Reading an antibody interface with a RelE/StbE toxin

An arginine lies on a strand, with other arginines close by, in the site this antibody Fv addresses. The target is a RelE/StbE family addiction module toxin from the Parcubacteria group. Every structure and outcome here comes from computer prediction, and no binding has been measured.

Target sequence: MRYLITEEGLKTFKLLPKSIQKRILNKLDFIFENDNPLNFAKKLNYFEYGEYRMRIGDYRASFDVKKNVAYFLKFGHRKDIYK

Starting antibody: VH: EVQLVQSGAEVKKPGESLKISCKGSGYDSNQPWSGWVRQMPGKGLEWMGMIDRVDSDTRYSPSFQGQVTISADKSITTAYLQWSSLKASDTAMYYCARSGDEPGGGVFDPWGQGTLVTVSS VL: DIVMTQTPLSSPVTLGQPASISCRSSQSLLDDDGDILLSWLQQRPGQPPRLLIYKASNRYSGVPDRFSGSGAGTDFTLKISRVEAEDVGVYYCMQGVEEPYTFGGGTKVEIK

Here is the predicted structure of the unmutated complex.
């Protein structure tokens, strides 16, 4: 499974500090080199922010999965992404 | 199956440095966090801190902040706990344990066998 | 810090009889996803801790069904329906919702 950051995801991703952006990308690269990347994710019950969520430190990333590709829709601090 | 194997027992004198290790055998796990727990002789469990082996995000209990260093190697299979200057009060059993999706909470499994550290003059 | 208070400190039990261990937290253990981040650990004599129950009530793989966890909010219970000789040891509750993670003081289960 590979991943992509959507245009919607980039809007919130680019608001994060640059050091956090780099940390997130490094962690996502590690996770998606894994045989089962969804083991790192929680399935959400019909959230407008996507089917799945990952935790990366104090940050959250939500995504949909289609045809074995993860499409990242939103990034944020756990206090902010809840909305 | 992930197994955690810790380095062997240590007998040290006050003022000496020490680095103990915790090596994991299962690479593909959703458990990137390696935690360290102290158990003083005859006492309960104390969480010391943890490291995300993927990105090196390191968290310390306030009681241990500045007292120890938690680190991991580049291969992300091994985590370390180290002291620059041991005290007699550091005599304890030290466990490592792994957890998954953890910055808001923790479920620790598996646990290492423990490393007994004895510090006496 | 979240204070975890276990009772009793010692639980001598006749073989085959039930045991019940209480854990109370100084604040809610509910995380931002609605999960209750309370674990129960068993430490047999001379062994490392092992996970029994996670998220208050979920039995970990390979744990016998005589172990059950319950509770919500700040009050949690571990029950052993029929104590066996292999159940001797110290049991800890642990919260994983807020750093520093904290443990209860432990409950020693022993056969009388």
């Amino acid at each position: 499974m590979r991943y992509l950051i959507t245009e919607e995801g980039l809007k919130t991703f680019k608001l994060l500090p640059k050091s956090i952006q780099k940390r997130i990308l490094n962690k996502l690269d590690f996770i998606f080199e894994n045989d089962n990347p969804l083991n790192f994710a929680k399935k959400l019950n019909y959230f407008e922010y996507g089917e799945y969520r990952m935790r990366i430190g104090d940050y959250r990333a939500s995504f949909d999965v289609k045809k074995n590709v993860a499409y990242f829709l939103k990034f944020g601090h756990r206090k902010d992404i809840y909305k | 199956e992930v197994q955690l194997v810790q380095s062997g027992a240590e007998v040290k004198k006050p003022g000496e440095s020490l680095k103990i290790s915790c090596k994991g055998s299962g690479y593909d796990s959703n458990q990137p966090w390696s935690g360290w727990v102290r158990q003083m002789p005859g006492k309960g469990l104390e969480w010391m801190g943890m490291i995300d082996r993927v990105d090196s995000d390191t968290r310390y209990s306030p009681s241990f902040q500045g007292q120890v260093t938690i680190s991991a190697d580049k291969s992300i299979t091994t985590a370390y706990l180290q002291w620059s200057s041991l005290k007699a009060s550091d005599t304890a059993m030290y466990y490592c344990a792994r957890s998954g999706d953890e910055p808001g909470g923790g479920v620790f499994d598996p646990w290492g066998q423990g490393t007994l550290v004895t510090v006496s003059s | 810090d979240i204070v975890m208070t276990q009772t009793p400190l010692s639980s001598p039990v006749t073989l085959g009889q039930p045991a019940s261990i209480s854990c109370r937290s100084s604040q809610s253990l509910l995380d931002d996803d609605g999960d209750i981040l309370l674990s129960w650990l068993q430490q047999r004599p001379g062994q490392p801790p092992r996970l029994l129950i996670y998220k208050a009530s979920n039995r970990y793989s390979g744990v016998p069904d005589r172990f059950s966890g319950s509770g919500a909010g700040t009050d949690f219970t571990l029950k052993i329906s029929r104590v066996e000789a292999e159940d001797v040891g110290v049991y800890y509750c642990m919260q994983g919702v807020e750093e520093p993670y904290t443990f209860g003081g432990g409950t020693k289960v022993e056969i009388k």

HC and LC mark the antibody's heavy and light chains, numbered sequentially, and residues without a chain label belong to the target. The arginine is Arg55, and its companions are Arg53 and Arg60.

At the start, HC Asp101 rests against Arg55. Salt bridges join LC Asp32 to Arg60, LC Asp33 to Arg53, LC Asp35 to Lys42, HC Asp52 to Lys27 and HC Arg59 to Asp58. HC Tyr27, HC Val54 and HC Ile76 gather around Phe30 on a helix. Each variant is built on and compared with the baseline, the best design so far.

What does HC D55W do in CDR-H2?

Result: Predicted binding is weaker. HC Asp55 only grazes Arg23 and Lys27, and the tryptophan variant cannot be placed reliably. A negative charge near these basic residues may help even without close contact.

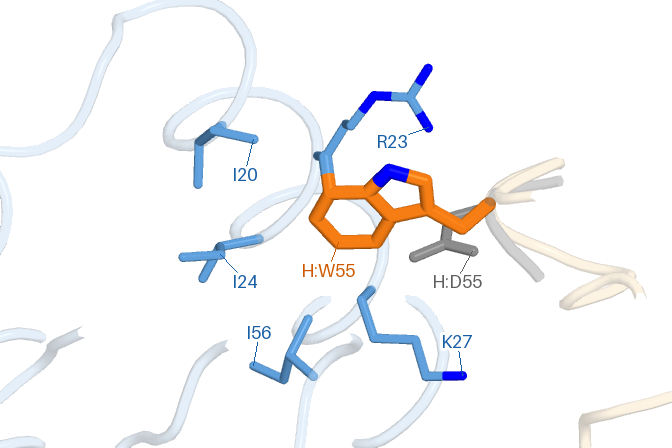
HC D55W is shown near Arg23, Lys27 and Ile56, with the old side chain gray, the new one orange and target residues blue. The close-ups each come from a single predicted structure, whose polar contacts are dashed; the text follows the consensus of the predictions, so the two can differ.

How do the CDR-H3 swaps HC D101E, HC P103E and HC G104D fare alongside LC D35K in CDR-L1?

Result: The variant scores far below the baseline, and its pose is uncertain. The original heavy chain residues all lie at or near Arg55, where acids might seem welcome. However, LC D35K turns the acidic partner of Lys42 into a like charge. That is a plausible cost, though no swap is isolated.

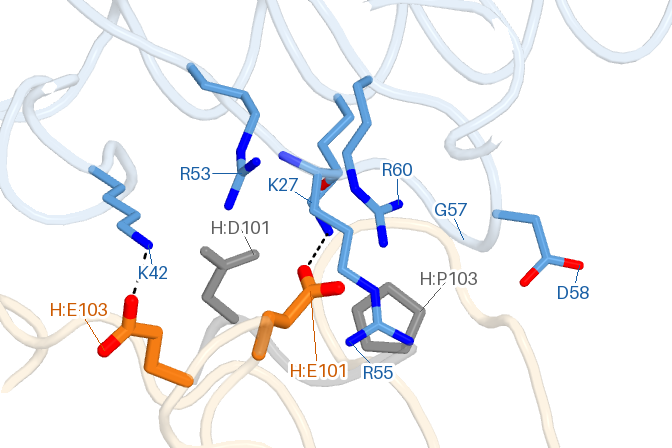
HC D101E and HC P103E appear with target residues including Arg53, Arg55 and Arg60.

What follows from combining HC Y27S, HC P32E, HC D57R and LC D31I?

Result: The set is predicted to destabilize the complex greatly, and no dependable pose emerges. It removes the HC Tyr27 ring from Phe30, adds an acid near Lys27, puts a positive charge near Arg23 and takes an acid from the edge of Arg55. Several of these changes could share the blame.

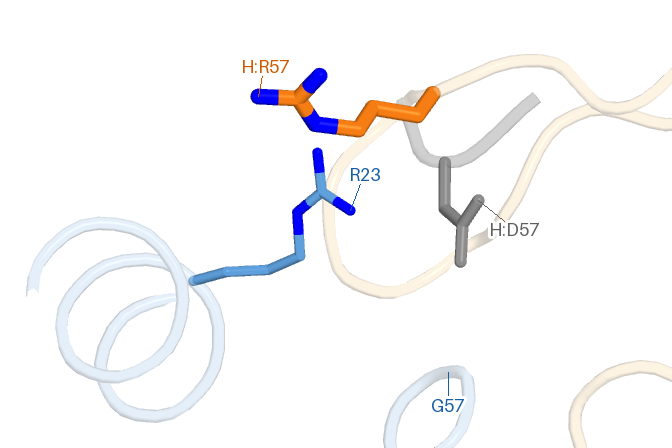
HC D57R is shown near Arg23 and Gly57, with the variant laid onto the earlier design's pose.

How does an aromatic ring suit CDR-L1, in LC D32Y?

Result: It scores below the baseline. LC Asp32 pairs with Arg60, and neutral tyrosine cannot supply that salt bridge. The model leaves the ring's own contacts unresolved.

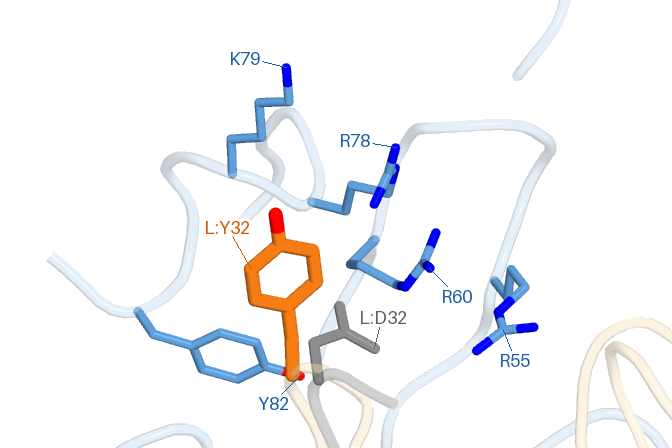
LC D32Y is drawn with Arg55, Arg60, Arg78 and Tyr82.

What about a small polar residue in CDR-H2, with HC D55S?

Result: Predicted binding is weaker, and the antibody's placement is unclear. Small serine and bulky tryptophan both lose ground here, which points to the missing charge near Arg23 and Lys27 more than to size.

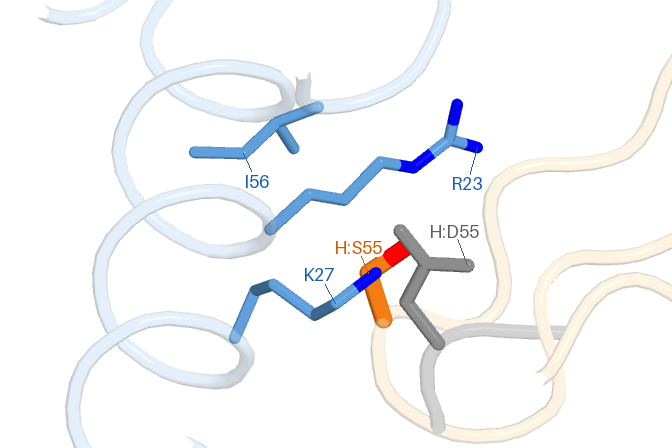
HC D55S appears beside Arg23, Lys27 and Ile56.

And what does serine do in CDR-L1, as LC D32S?

Result: This swap is predicted to destabilize the complex. There is no trustworthy pose to inspect, but serine, like tyrosine, lacks the charge that pairs with Arg60. A hydroxyl appears to be a poor substitute.

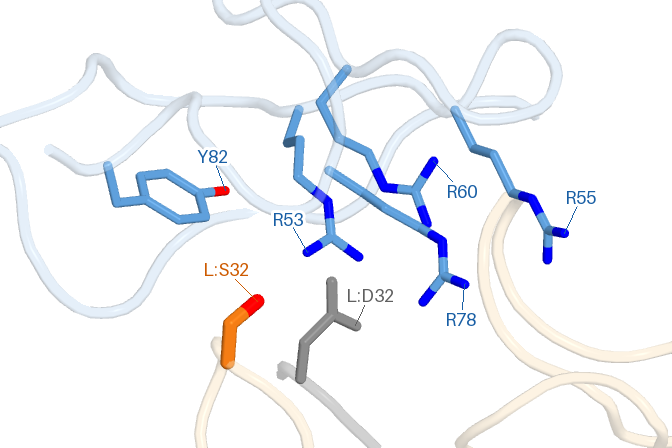
LC D32S is shown with Arg53, Arg55, Arg60 and Arg78.

What happens when LC D33E lengthens the neighbouring acid by one carbon?

Result: Predicted binding is stronger, and this variant becomes the baseline. LC Asp33 touches Lys42 and pairs with Arg53. LC Glu33 forms salt bridges with Lys42, Arg53 and Arg60, and it also lies against Tyr82 and hydrogen bonds to it. Meanwhile LC Asp32 switches from Arg60 to Arg78. The extra reach probably carries the same charge further into the basic cluster.

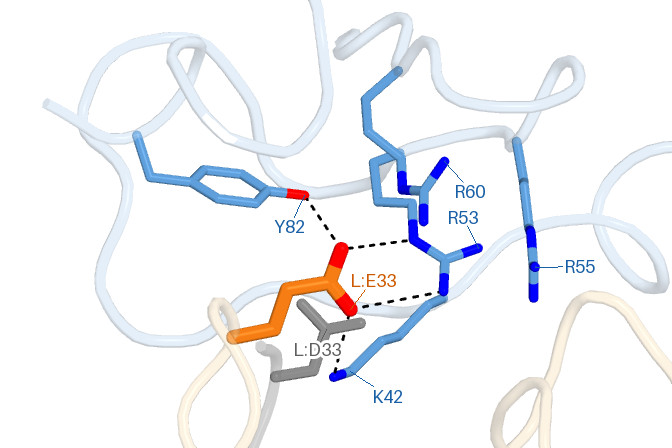
LC D33E is drawn among Lys42, Arg53, Arg60 and Tyr82.

How does HC N30S in CDR-H1 fare together with HC G105E in CDR-H3?

Result: The pair scores above the baseline, and both swaps are carried forward. HC Ser30 touches Asn39 just as the asparagine does. Where HC Gly105 only brushes Arg55, the glutamate lies along it and pairs with Arg53, Arg55 and Arg60. HC Ser29 also meets Phe40, while HC Asp101 leaves Lys27 and Arg55 for Arg53. The new acid is the likelier contributor, although neither swap is tested alone.

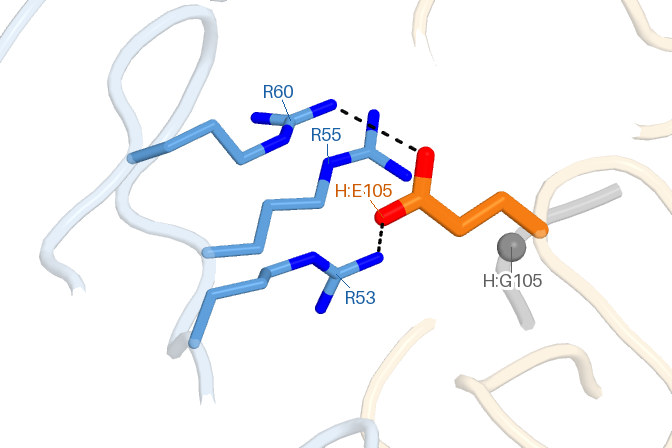
HC G105E appears with Arg53, Arg55 and Arg60.

What if LC D32S is combined with LC E33D?

Result: Predicted binding is much weaker, with no settled pose. Serine cannot keep the salt bridge to Arg78, and the shorter acid presumably reaches less of the patch around Lys42, Arg60 and Tyr82. Both readings agree with the earlier single swaps.

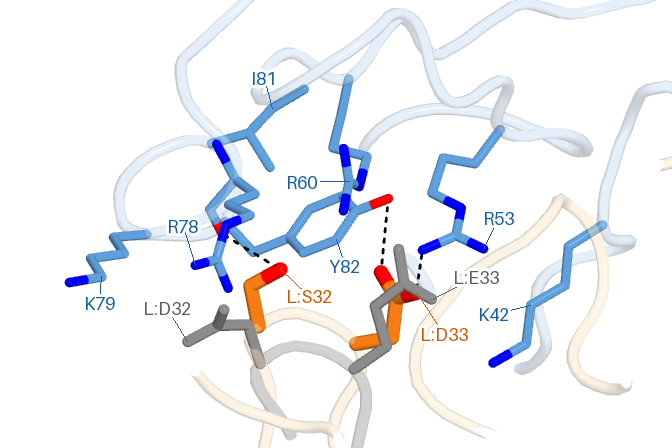
LC E33D and LC D32S are shown with Lys42, Arg53, Arg60, Arg78 and Tyr82.

What comes of LC I36N, further along CDR-L1?

Result: It scores far below the baseline. Neither side chain keeps in contact with the target, yet the antibody shifts. HC Trp33 leaves Arg55, LC Asp32 loses Arg78 and LC Glu33 loses Arg60. The effect seems indirect, perhaps through the way isoleucine supports the loop in this particular baseline.

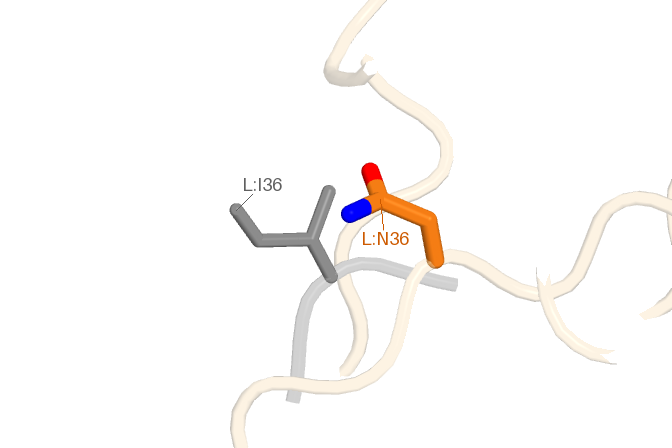
LC I36N is shown with no target residue near enough to draw.

How does the complex respond to HC D52T in CDR-H2?

Result: The swap is predicted to destabilize it severely. HC Asp52 forms a salt bridge with Lys27 that neutral threonine cannot replace. The variant has no reliable placement, suggesting that this pairing helps anchor the antibody on the helix.

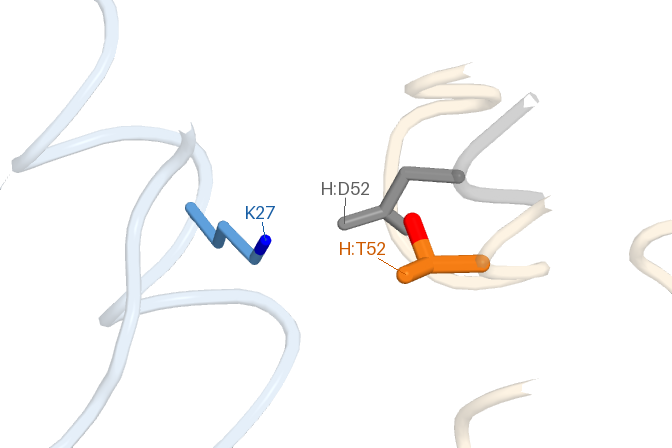
HC D52T is drawn beside Lys27.

What do HC S29I, HC S56G, HC R59L and LC V97W do together?

Result: Predicted binding is far weaker, and the new contacts cannot be read with confidence. Leucine gives up the HC Arg59 salt bridge to Asp58, bulkier residues arrive near Phe40 and Arg78, and glycine may loosen CDR-H2. Their separate effects are unknown.

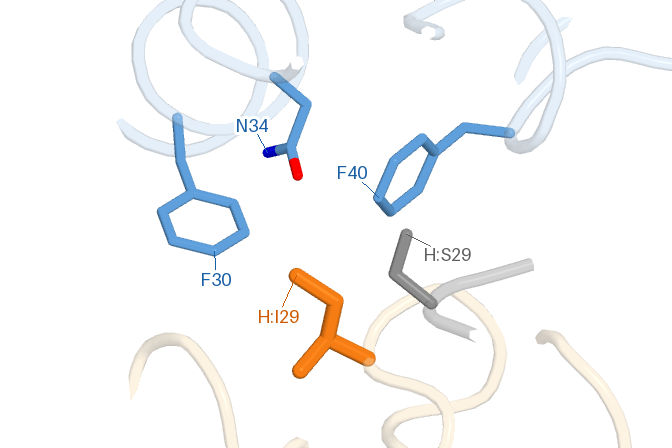
HC S29I appears with Phe30, Asn34 and Phe40.

What is the effect of HC P103Y in CDR-H3?

Result: The variant scores about level with the baseline and is not adopted. Neither proline nor tyrosine holds a lasting contact with the target. The salt bridges from LC Asp32 to Arg78 and LC Glu33 to Arg60 disappear, so their loss alone probably does not explain the LC I36N outcome.

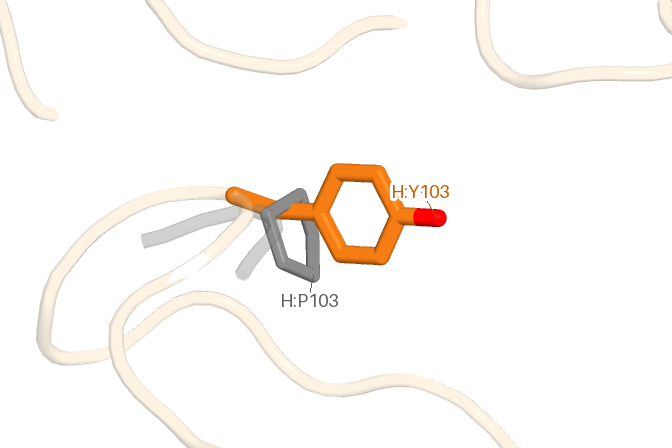
HC P103Y is shown without target residues, as none lies close enough.

What happens when HC P32I, HC P103Y, LC I36N and LC V97T arrive together?

Result: The combination is predicted to stabilize the complex, and all four swaps enter the baseline. HC Ile32 settles against Phe40, which the proline does not reach, while the other new residues make no lasting target contact. HC Ser30 also meets Phe40, and HC Ser29 leaves that ring to hydrogen bond with Asn34. In exchange, HC Val54 and HC Glu105 lose their packing against Lys27 and Arg55 respectively, and HC Arg59 nears the like charge of Arg55.

Covering an aromatic ring with isoleucine is a plausible gain, but it is not isolated. The contacts do not explain why LC I36N is tolerated in this company.

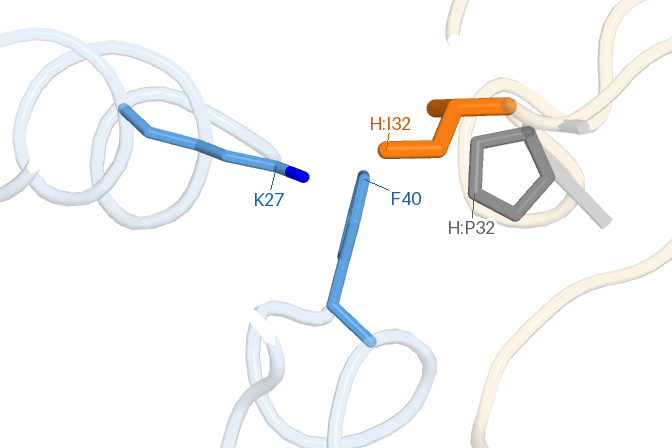
HC P32I is drawn with Lys27 and Phe40.

Where does HC S30N with HC E105R lead?

Result: The variant scores far below the baseline. HC Asn30 stays against Asn39 and Phe40 and adds a hydrogen bond to the Asn39 backbone. HC Arg105 gives up the glutamate's bridges to Arg53 and Arg60, finding Asp58 and the Gly57 backbone instead. Some salt bridges form elsewhere, but HC Trp33 leaves Arg55, and Lys42 loses LC Asp31 and nears LC Lys55. Reversing the charge beside the arginine cluster probably outweighs the new contacts.

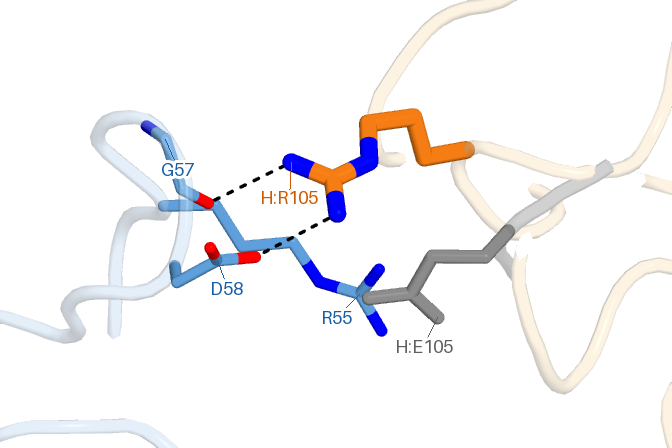
HC E105R appears with Arg55, Gly57 and Asp58, with the old binder laid onto the new pose.

What does an added acid in CDR-H2, HC M50D, do?

Result: Predicted binding is weaker. HC Met50 skims Arg55, whereas the aspartate finds no steady partner. HC Glu105 regains Arg55, but LC Glu99 loses that arginine and approaches the like charge of Asp58, which in turn loses HC Arg59. The extra acid seems to disturb existing pairs without forming its own.

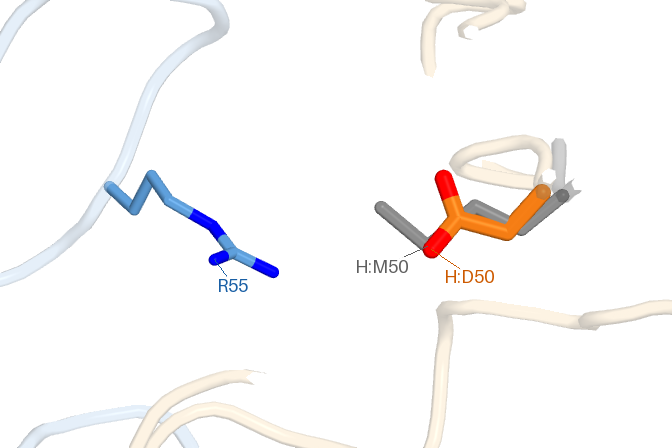
HC M50D is shown near Arg55.

The best design overall carries HC N30S, HC P32I, HC P103Y, HC G105E, LC D33E, LC I36N and LC V97T. It scores far above the start, and its interface is predicted with confidence.

Final antibody: VH: EVQLVQSGAEVKKPGESLKISCKGSGYDSSQIWSGWVRQMPGKGLEWMGMIDRVDSDTRYSPSFQGQVTISADKSITTAYLQWSSLKASDTAMYYCARSGDEYGEGVFDPWGQGTLVTVSS VL: DIVMTQTPLSSPVTLGQPASISCRSSQSLLDDEGDNLLSWLQQRPGQPPRLLIYKASNRYSGVPDRFSGSGAGTDFTLKISRVEAEDVGVYYCMQGTEEPYTFGGGTKVEIK

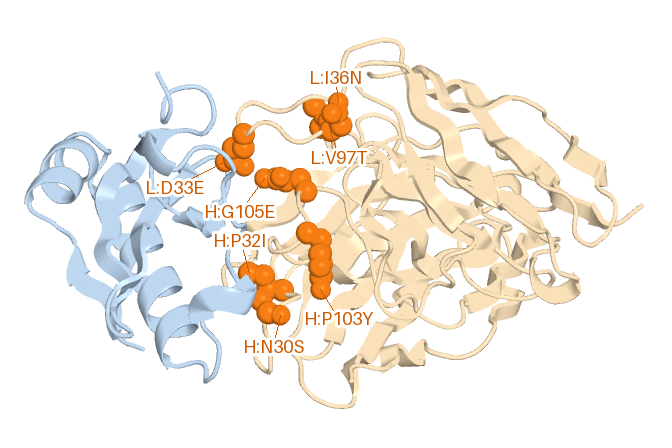
The whole final complex shows the target in pale blue, the antibody in pale orange and side chains that differ from the start as orange spheres.

What, then, does this target want from a binder? The predictions favor acids placed to reach its basic side chains. Glutamate suits LC position 33, which in the final model engages Lys42, Arg53 and Tyr82, and HC position 105, which pairs with Arg53 and Arg60. LC Asp31 and LC Asp35 also hold Lys42, while LC Glu99 and HC Trp33 meet Arg55. On the helix, HC Asp52 pairs with Lys27, and HC Asp55 and HC Asp57 with Arg23. HC Arg59 supplies the positive partner for Asp58.

The target's phenylalanines call for nonpolar company in these models: HC Val54 and framework HC Ile76 at Phe30, and HC Ile32, helped by the small HC Ser30, at Phe40.

The predictions disfavor neutral replacements for HC Asp52, HC Asp55 or, in the baselines tested, LC Asp32. They also disfavor combinations that turn interface acids into bases, and an added acid with no partner in reach. Positions outside the contact surface, such as LC 36, are best judged together with the swaps that accompany them.